# A nanobody at the active site of thioredoxin

The landmark of this site was a tryptophan, its broad indole ring sitting just ahead of the two active-site cysteines of thioredoxin from Latilactobacillus. Variants of a nanobody were ranked against this surface, each compared with the running best. All the structures and outcomes here were computed, and none was measured at the bench.

Target sequence: MIQTVTEQNIASFVQTQPLVILDFWADWCAPCRIMTPMITELHEQLADQFGLGTVDVEDQAALAEQYAIQSVPTLLIFKNGQATEKVTGAFPKEKLKRYLDKKIAEM

Starting nanobody: QLQLVESGGGLVQAGGSLRLSCTASGSYTSMGWFRQGPGKEREFVAVILVEDGTTYYVDSVKGRFTISRDNAKNTLYLQMNSLKSEDTAVYYCAAQAPSGTRTAYWGKGTRVTVSS

Predicted structure:
């Protein structure tokens, strides 16, 4: 399940699964145009082993500030409702899949 | 301030080629190409990843356009081959500065007109 995340729903959303990943993006961000579809596809392929949320940094400036999101794209990793790491930049699909497999295995 | 200058646009016959350039006046963390056709929203065209040089394209230009960069000249290129009338647009480069802004720096754009 892919959730549009806002200030109002982030607290409950990050509690819905042991592993939740938030994709911070913007319309003007060329690498985001690659990363968002890529992680969406991988989320489907990995059979919902993590929750996926998307955060539009133009609409959700407060969330971006709260988590010190200084550039996009950025993935914010939540383990058991706690933010644990950020990964900034776009990656080839194989590298992103290996990263996601690792995060899933760490649970 | 990061400034971006596009060049290389012009009028070209369908089936022709153009090469666009975008030169940055400073450091950036990412850069790519967008375009805005008549009466359309601005759309993504191509991006090259800084880390490993991997390229991505919108489906409508795959096989016809090639993005590349020359780090010594701080310049991003878009080679456009087999141009079609639907490629008519103002082409923009956009970049993020290293200081972590959540806003883009845009060039003023370069016009490409493809005639039949």
């Amino acid at each position: 399940m892919i959730q549009t995340v806002t200030e109002q729903n982030i607290a409950s959303f990050v509690q819905t699964q042991p592993l939740v990943i938030l994709d911070f993006w913007a319309d003007w961000c060329a690498p985001c145009r690659i990363m968002t579809p890529m992680i969406t596809e991988l989320h489907e392929q990995l059979a919902d082993q993590f929750g996926l949320g998307t955060v539009d940094v133009e609409d959700q400036a407060a969330l971006a500030e709260q988590y010190a999101i200084q550039s996009v794209p950025t993935l914010l990793i939540f383990k058991n409702g706690q933010a644990t790491e950020k990964v900034t930049g776009a990656f080839p699909k194989e590298k992103l899949k290996r990263y996601l497999d690792k995060k899933i295995a760490e649970m | 301030q990061l400034q971006l200058v596009e060049s290389g646009g012009g009028l070209v016959q369908a089936g022709g080629s153009l090469r666009l350039s975008c030169t940055a006046s400073g450091s950036y963390t990412s850069m790519g190409w967008f375009r805005q056709g008549p009466g359309k929203e601005r759309e993504f065209v191509a991006v090259i990843l800084v880390e490993d040089g991997t390229t991505y394209y919108v489906d409508s230009v795959k096989g016809r356009f090639t993005i590349s960069r020359d780090n010594a000249k701080n310049t991003l290129y878009l080679q456009m081959n087999s141009l079609k009338s639907e490629d008519t647009a103002v082409y923009y480069c956009a970049a993020q500065a290293p200081s972590g802004t959540r806003t883009a720096y845009w060039g003023k754009g370069t016009r490409v007109t493809v005639s039949s």

Numbering runs sequentially along each chain and follows no antibody scheme. In the starting model, the target's Trp28 was surrounded by the binder's Phe34, Gln96, Ala104 and Trp106. The binder's framework residues Phe44 and Val47 lay against the target helix carrying Ala30, Pro31, Arg33 and Ile34, while its second binding loop, CDR2, reached the target loop from Ala90 to Pro92.

## The tip of CDR3 and the CDR2 flank

Introduced into the starting nanobody, tyrosine in place of Gly100 produced no net change in predicted binding. The glycine, in the third binding loop, CDR3, had only grazed the target's Gln70, whereas the tyrosine lay against Trp28, Gln70 and Ser71. Meanwhile, the binder's Gln96 lost its packing against the target's Val72, so one contact may have been traded for another. The glycine stayed.

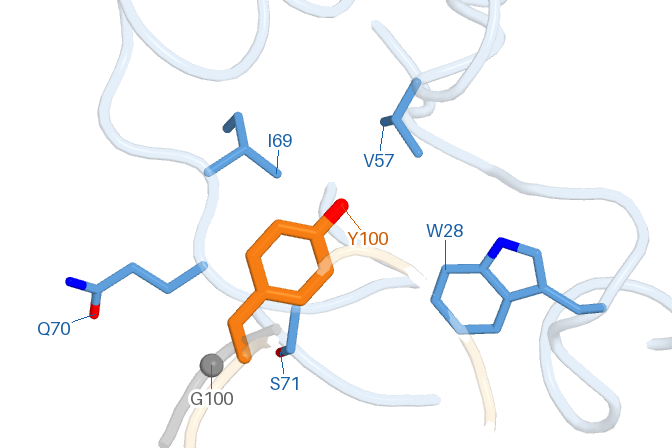
Tyrosine (orange) in place of Gly100 (gray), with the target's Trp28, Gln70 and Ser71 among the residues in blue. Each close-up shows one of several predicted models, with close polar atoms joined by dashes; the text goes by what most predictions agree on, which may be fewer bonds.

With phenylalanine in place of Tyr56, the nanobody was predicted to bind about as well as before. Both rings, just past CDR2, rested on the target's Ile34, and the binder's Gln96 picked up a contact with the target's Ser71. The ring appeared to be sufficient for this hydrophobic contact, with little owed to the hydroxyl. The swap was not kept.

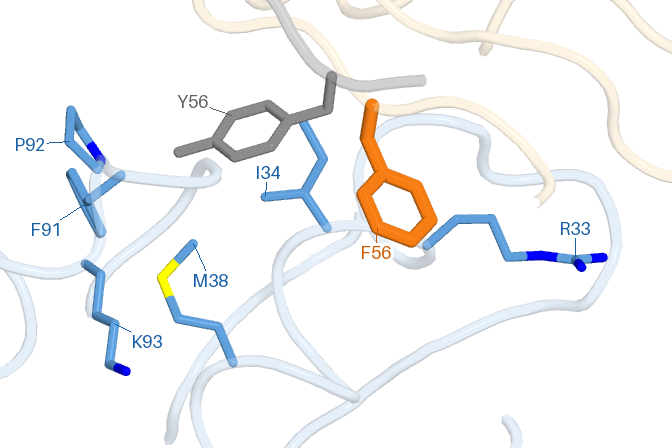
Phenylalanine in place of Tyr56, with the target's Arg33, Ile34 and Pro92.

The thing to know about leucine in place of Thr54 is that it strengthened the modelled interaction. Threonine at this CDR2 position had hardly reached the target's Pro92, but leucine settled against it, and a longer, nonpolar side chain probably suited the proline's hydrocarbon ring. The binder's Gln96 also gained contact with the target's Ser71. The improvement came despite the loss of a salt bridge between the binder's Glu51 and the target's Lys95, and Leu54 entered the running best.

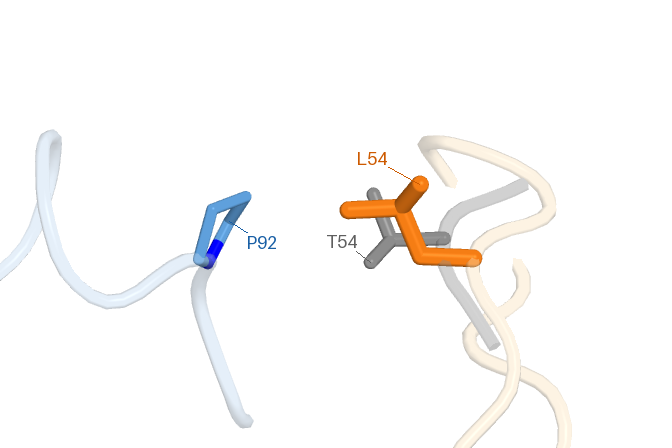
Leucine in place of Thr54, with the target's Pro92.

## Trp28 and the target loop from Ile69 to Val72

For valine in place of Ala104, the model expected binding to fall steeply. The alanine, near the end of CDR3, had set its methyl group against the target's Trp28. The valine variant could not be placed reliably on the target, so crowding by the branched side chain was only an inference. Alanine was retained.

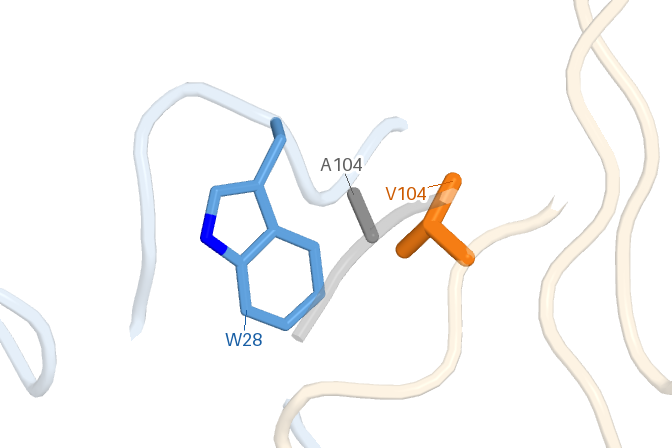
Valine in place of Ala104, with the target's Trp28.

Phenylalanine in place of Gln96 amounted to a major downgrade in predicted binding. From the early part of CDR3, the glutamine had touched the target's Trp28 and Ser71 and hydrogen-bonded to the backbone of Val72. A phenyl ring is bulkier and cannot make that bond, which may be why no trustworthy complex emerged. Glutamine stayed.

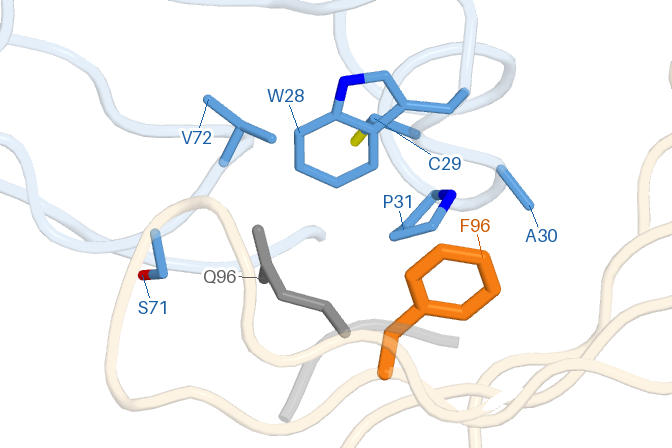
Phenylalanine in place of Gln96, with the target's Trp28, Ser71 and Val72.

Put into the running best, isoleucine in place of Arg102 produced a gain in predicted binding. This CDR3 arginine had contacted the target's Val57 and Ala64 and hydrogen-bonded to the backbone of Ile69. Isoleucine gave up the bond and Ala64 but nestled among Trp28, Val57 and the whole stretch from Ile69 to Val72. Elsewhere, the binder's Leu49 gained contact with the target's Pro31. A compact hydrocarbon seemed to fit the largely nonpolar patch beside Trp28 better than a long, charged chain, and Ile102 was carried forward.

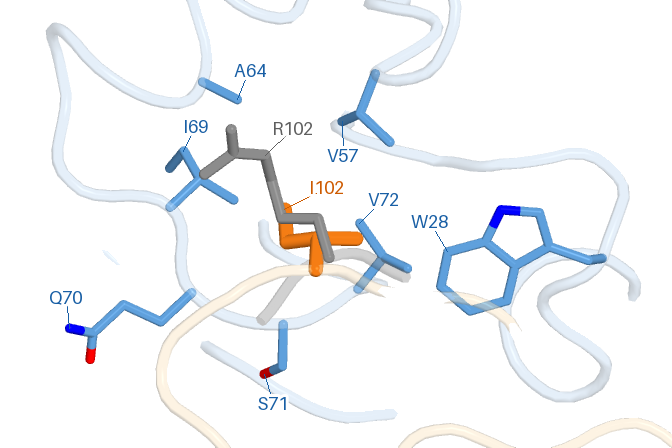
Isoleucine in place of Arg102, with the target's Trp28, Val57, Ala64 and Ile69 to Val72.

With phenylalanine in place of Ala104, the nanobody was predicted to bind far worse. An aromatic ring can stack on a tryptophan, but it needs room to do so. Where alanine had fitted against the target's Trp28, phenylalanine left no dependable binding arrangement, suggesting, as valine had, that space was short. The swap was dropped.

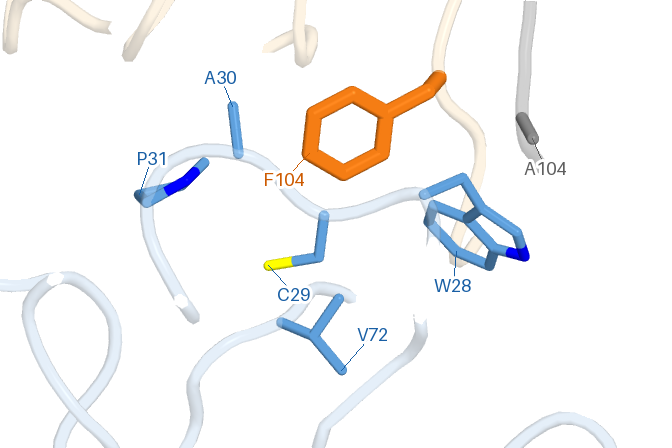
Phenylalanine in place of Ala104, with the target's Trp28 to Pro31 and Val72.

The point about threonine in place of Ile102 is that it weakened the computed interaction. Threonine held on to the target's Val57 but lost Trp28 and the loop from Ile69 to Val72. Both side chains branch at the beta carbon, so isoleucine's advantage probably lay in its extra reach and wholly nonpolar surface. Isoleucine remained.

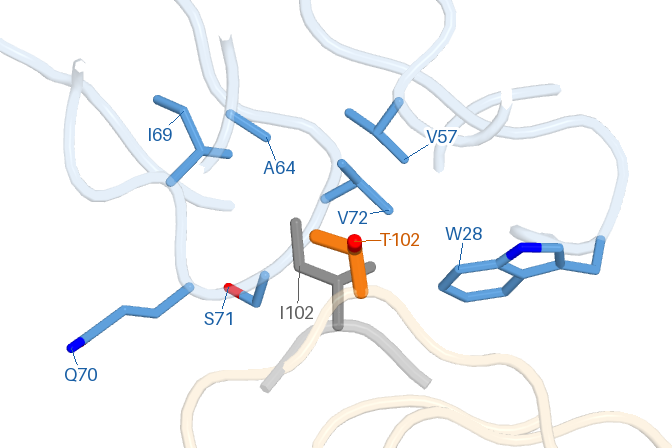
Threonine in place of Ile102, with the target's Trp28, Val57 and Ile69 to Val72.

For asparagine in place of both Gln96 and Gly100, the model expected binding to drop sharply. Asn96 touched the target's Pro31, having lost glutamine's contacts with Trp28, Ser71 and Val72 and the backbone hydrogen bond. Asn100, like the glycine, merely brushed the target's Gln70. Contacts shifted further away too: the binder's Leu49 and Asp52 gained the target's Ile34 and Pro92, respectively, while the binder's Phe34 and Phe44 lost the target's Arg33 and Ile34. Position 96 looked the likelier cause, but this round could not separate the swaps, and neither was kept.

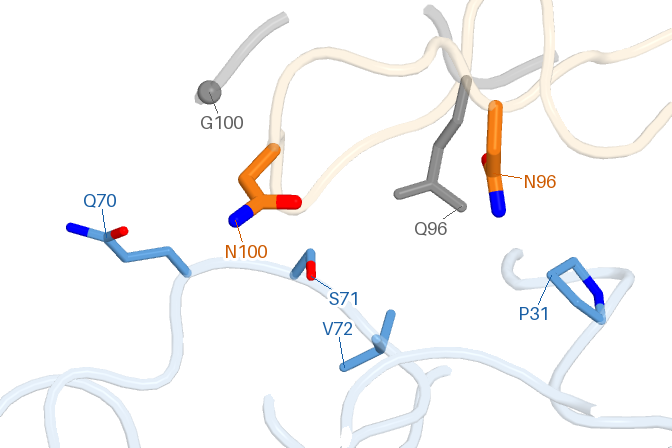
Asparagine in place of Gln96 and Gly100, with the old binder laid onto the new pose beside the target's Pro31 and Gln70 to Val72.

Tyrosine in place of Thr101, together with lysine in place of Thr103, counted as an upgrade to predicted binding. Before and after, position 101 only skimmed the target's Gln70 and position 103 only skimmed its Trp28, and the binder's Ile102 actually lost contact with the target's Val72. The contacts did not explain the gain, and neither swap could be credited alone. Both joined the running best.

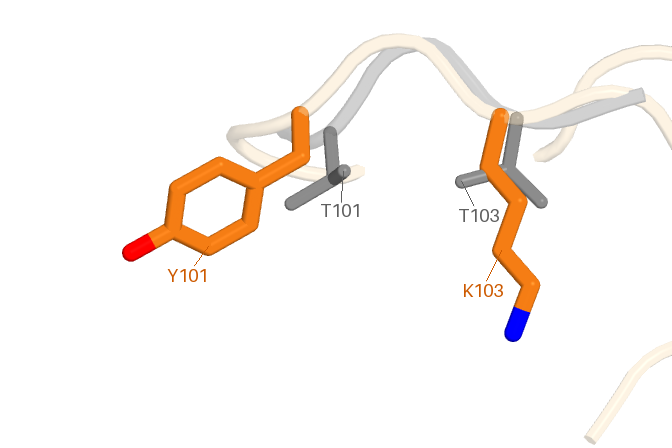
Tyrosine in place of Thr101 and lysine in place of Thr103, with no target residue near enough to draw.

Introduced into the running best, isoleucine in place of Ala104 produced a large loss in predicted binding. Alanine's contact with the target's Trp28 gave way to a complex too uncertain to interpret. The side chain that had helped at binder position 102 was apparently too big here, in keeping with valine and phenylalanine, and alanine stayed.

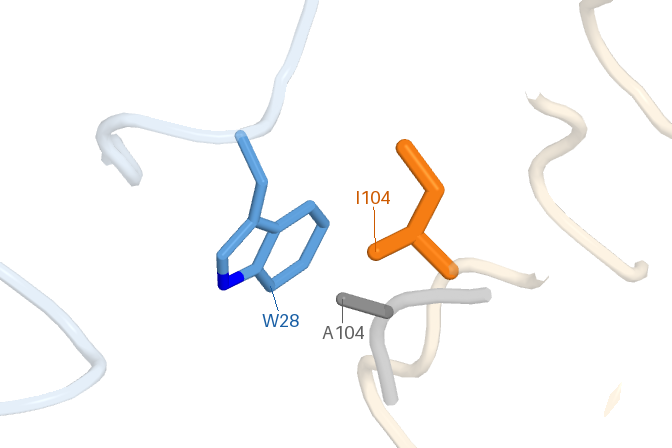
Isoleucine in place of Ala104, with the target's Trp28.

## Around the target's Pro31 and Ala90

With alanine in place of Ser30, in the first binding loop, CDR1, the nanobody was expected to bind much more weakly. Both side chains rested against the target's Pro31, so the contacts offered no explanation. The serine hydroxyl may have helped to hold the binder's own loops in shape, though that was conjecture. Serine was kept.

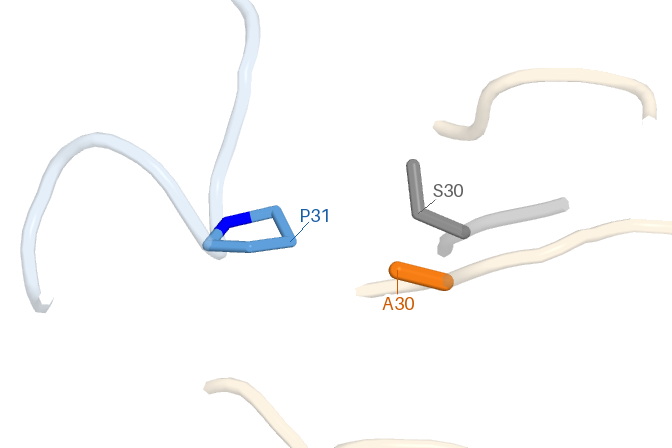
Alanine in place of the binder's Ser30, with the target's Pro31.

What mattered about tryptophan in place of Leu49 was that it greatly weakened the modelled interaction. In the running best, this CDR2 leucine touched the target's Ala90, and tryptophan added Pro31 and Phe91. Touching more of the target evidently did not mean fitting it better, perhaps because the rigid indole was hard to accommodate between helix and loop. Leucine remained.

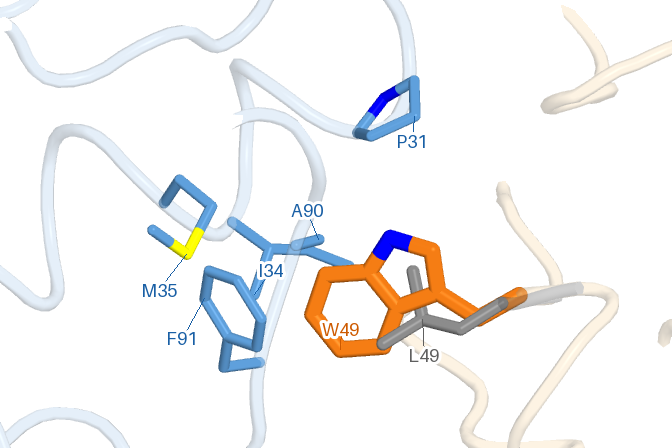
Tryptophan in place of Leu49, with the target's Pro31, Ile34, Ala90 and Phe91.

## The two sides of CDR3 and neighbouring CDR1

For asparagine in place of Gln96, this time alone, the model expected binding to fall a long way. Asparagine still hydrogen-bonded to the backbone of the target's Val72, but it lay against Pro31 and no longer packed against Trp28 or Val72. The binder's Leu49 also gained the target's Ile34. The bond alone thus seemed insufficient, and glutamine's extra methylene probably let it make that bond while staying against the tryptophan. The swap was set aside.

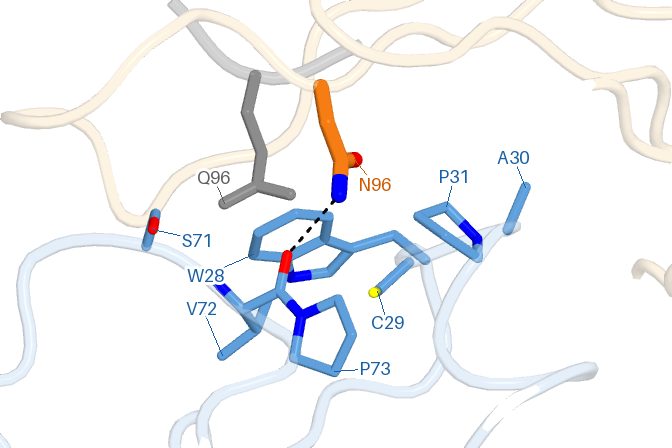
Asparagine in place of Gln96, with the target's Trp28, Pro31 and Val72.

Phenylalanine in place of Gln96, now on a binder carrying Tyr101, Ile102 and Lys103, was a severe downgrade to predicted binding. Glutamine had been touching the target's Trp28 and Val72 and bonding to the latter's backbone, whereas the variant again had no reliable placement. The changes along CDR3 had apparently made the ring no easier to accept, and glutamine stayed.

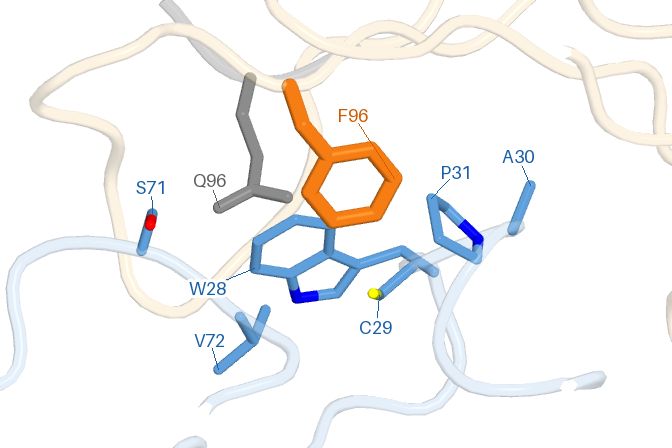
Phenylalanine in place of Gln96, with the variant laid onto the earlier design's pose beside the target's Trp28, Pro31 and Val72.

Brought into the running best, proline in place of Lys103 produced a heavy loss in computed binding. The lysine had scarcely met the target's Trp28, yet the proline variant yielded no convincing complex. Proline restricts the backbone and removes its amide hydrogen, which could have disturbed the binder's Ile102 and Ala104 on either side. Lysine was retained.

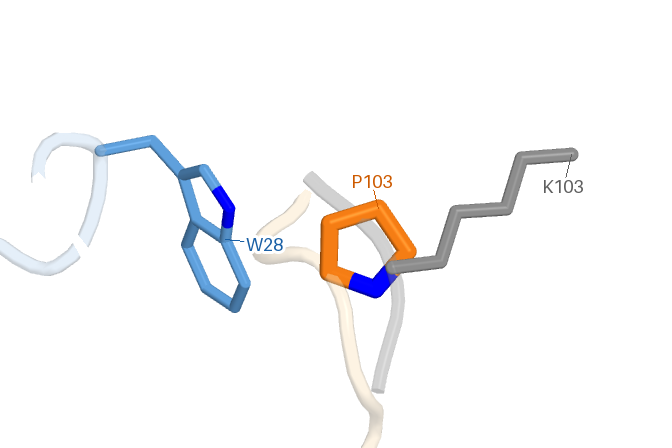
Proline in place of Lys103, with the target's Trp28.

With isoleucine in place of Gln96, the nanobody was predicted to bind far less well. Isoleucine kept the target's Trp28 and added Pro31, but lost both the packing and the hydrogen bond at Val72. A new backbone-to-backbone hydrogen bond between the binder's Tyr101 and the target's Gln70 did not make up the difference. Taken with asparagine and phenylalanine, this suggested that the position needed both the reach and the amide of glutamine, which was kept.

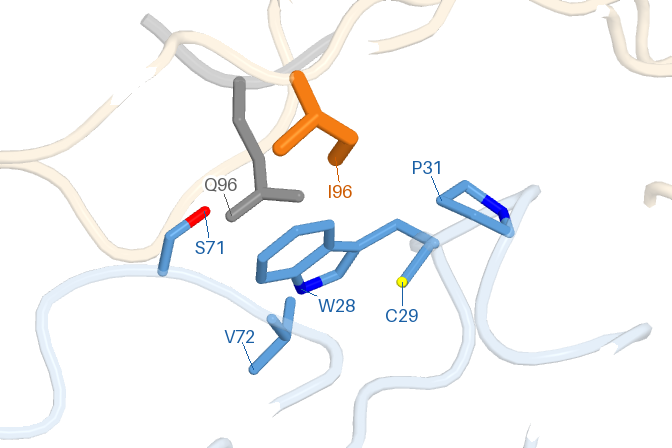
Isoleucine in place of Gln96, with the target's Trp28, Pro31 and Val72.

The thing to note about isoleucine in place of the binder's Met31 is that it strengthened the predicted interaction. Neither residue made steady contact with the target, so the interface gave no direct reason. This position at the end of CDR1 usually points into a nanobody's core, where a stiffer, branched side chain might have steadied the nearby loops. Ile31 went into the running best.

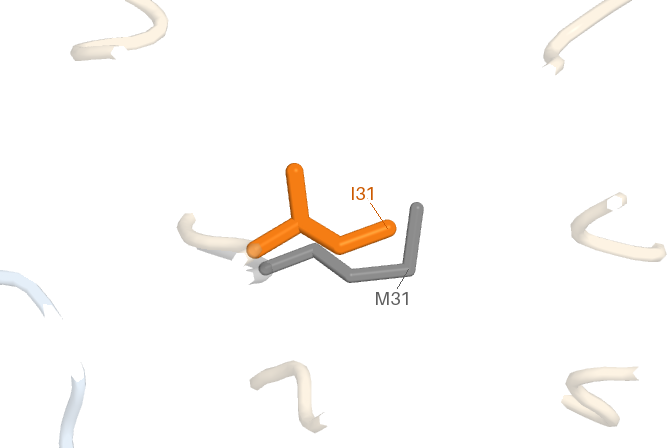
Isoleucine in place of the binder's Met31, with no target residue close enough to show.

Proline in place of Lys103, now alongside the binder's Ile31, amounted to a large downgrade in modelled binding. This time the contacts could be read, and proline, like lysine, only grazed the target's Trp28. The changes lay around it: the binder's Ile102 lost the target's Val57 and Ile69, and the binder's Gln96 lost its packing against Val72, while the binder's Tyr101 came to rest on the target's Val57 and Gln70. That fitted the idea of proline distorting the loop, and lysine stayed.

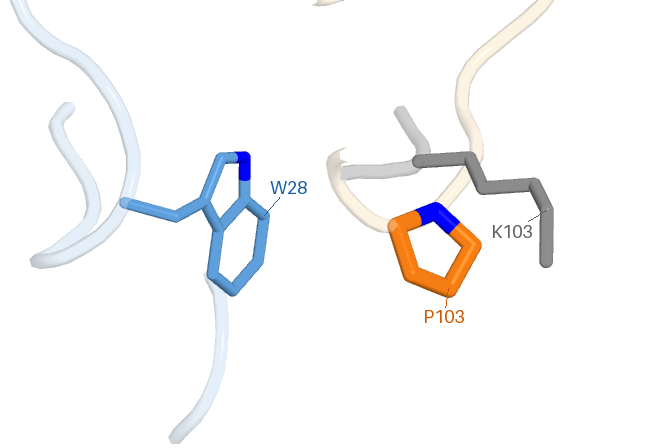
Proline in place of Lys103, shown with the target's Trp28.

## The whole interface

The best design overall carried isoleucine in place of Met31, leucine in place of Thr54, tyrosine in place of Thr101, isoleucine in place of Arg102 and lysine in place of Thr103. It ranked far above the start in predicted binding, and its interface was modelled with confidence.

Final nanobody: QLQLVESGGGLVQAGGSLRLSCTASGSYTSIGWFRQGPGKEREFVAVILVEDGLTYYVDSVKGRFTISRDNAKNTLYLQMNSLKSEDTAVYYCAAQAPSGYIKAYWGKGTRVTVSS

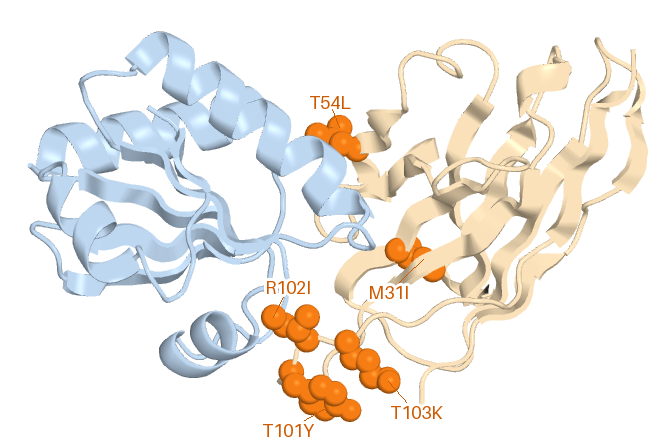
The whole final complex, with the target in pale blue, the binder in pale orange and the side chains that differ from the start as orange spheres.

The predictions favored a binder that fitted closely around the target's Trp28. That meant glutamine at binder position 96, to touch the indole while bonding to the target's Val72 backbone; a nonpolar isoleucine at 102, to lie between the indole, Val57 and the target loop around Gln70; and a small alanine at 104. The binder's Phe34 and Trp106 completed that enclosure, and its Phe44 and Val47 covered the adjoining helix, although none of these was varied.

Further out on the binder, the predictions favored leucine at 54 against the target's Pro92, either tyrosine or phenylalanine at 56 against the target's Ile34, serine at 30 and leucine at 49. They also favored isoleucine at 31 and the pairing of Tyr101 with Lys103, for reasons the contacts did not reveal. The changes to avoid, by the same predictions, were extra bulk at 104, tryptophan at 49, a shorter amide or a hydrophobe at 96, arginine or threonine at 102, alanine at 30 and proline at 103.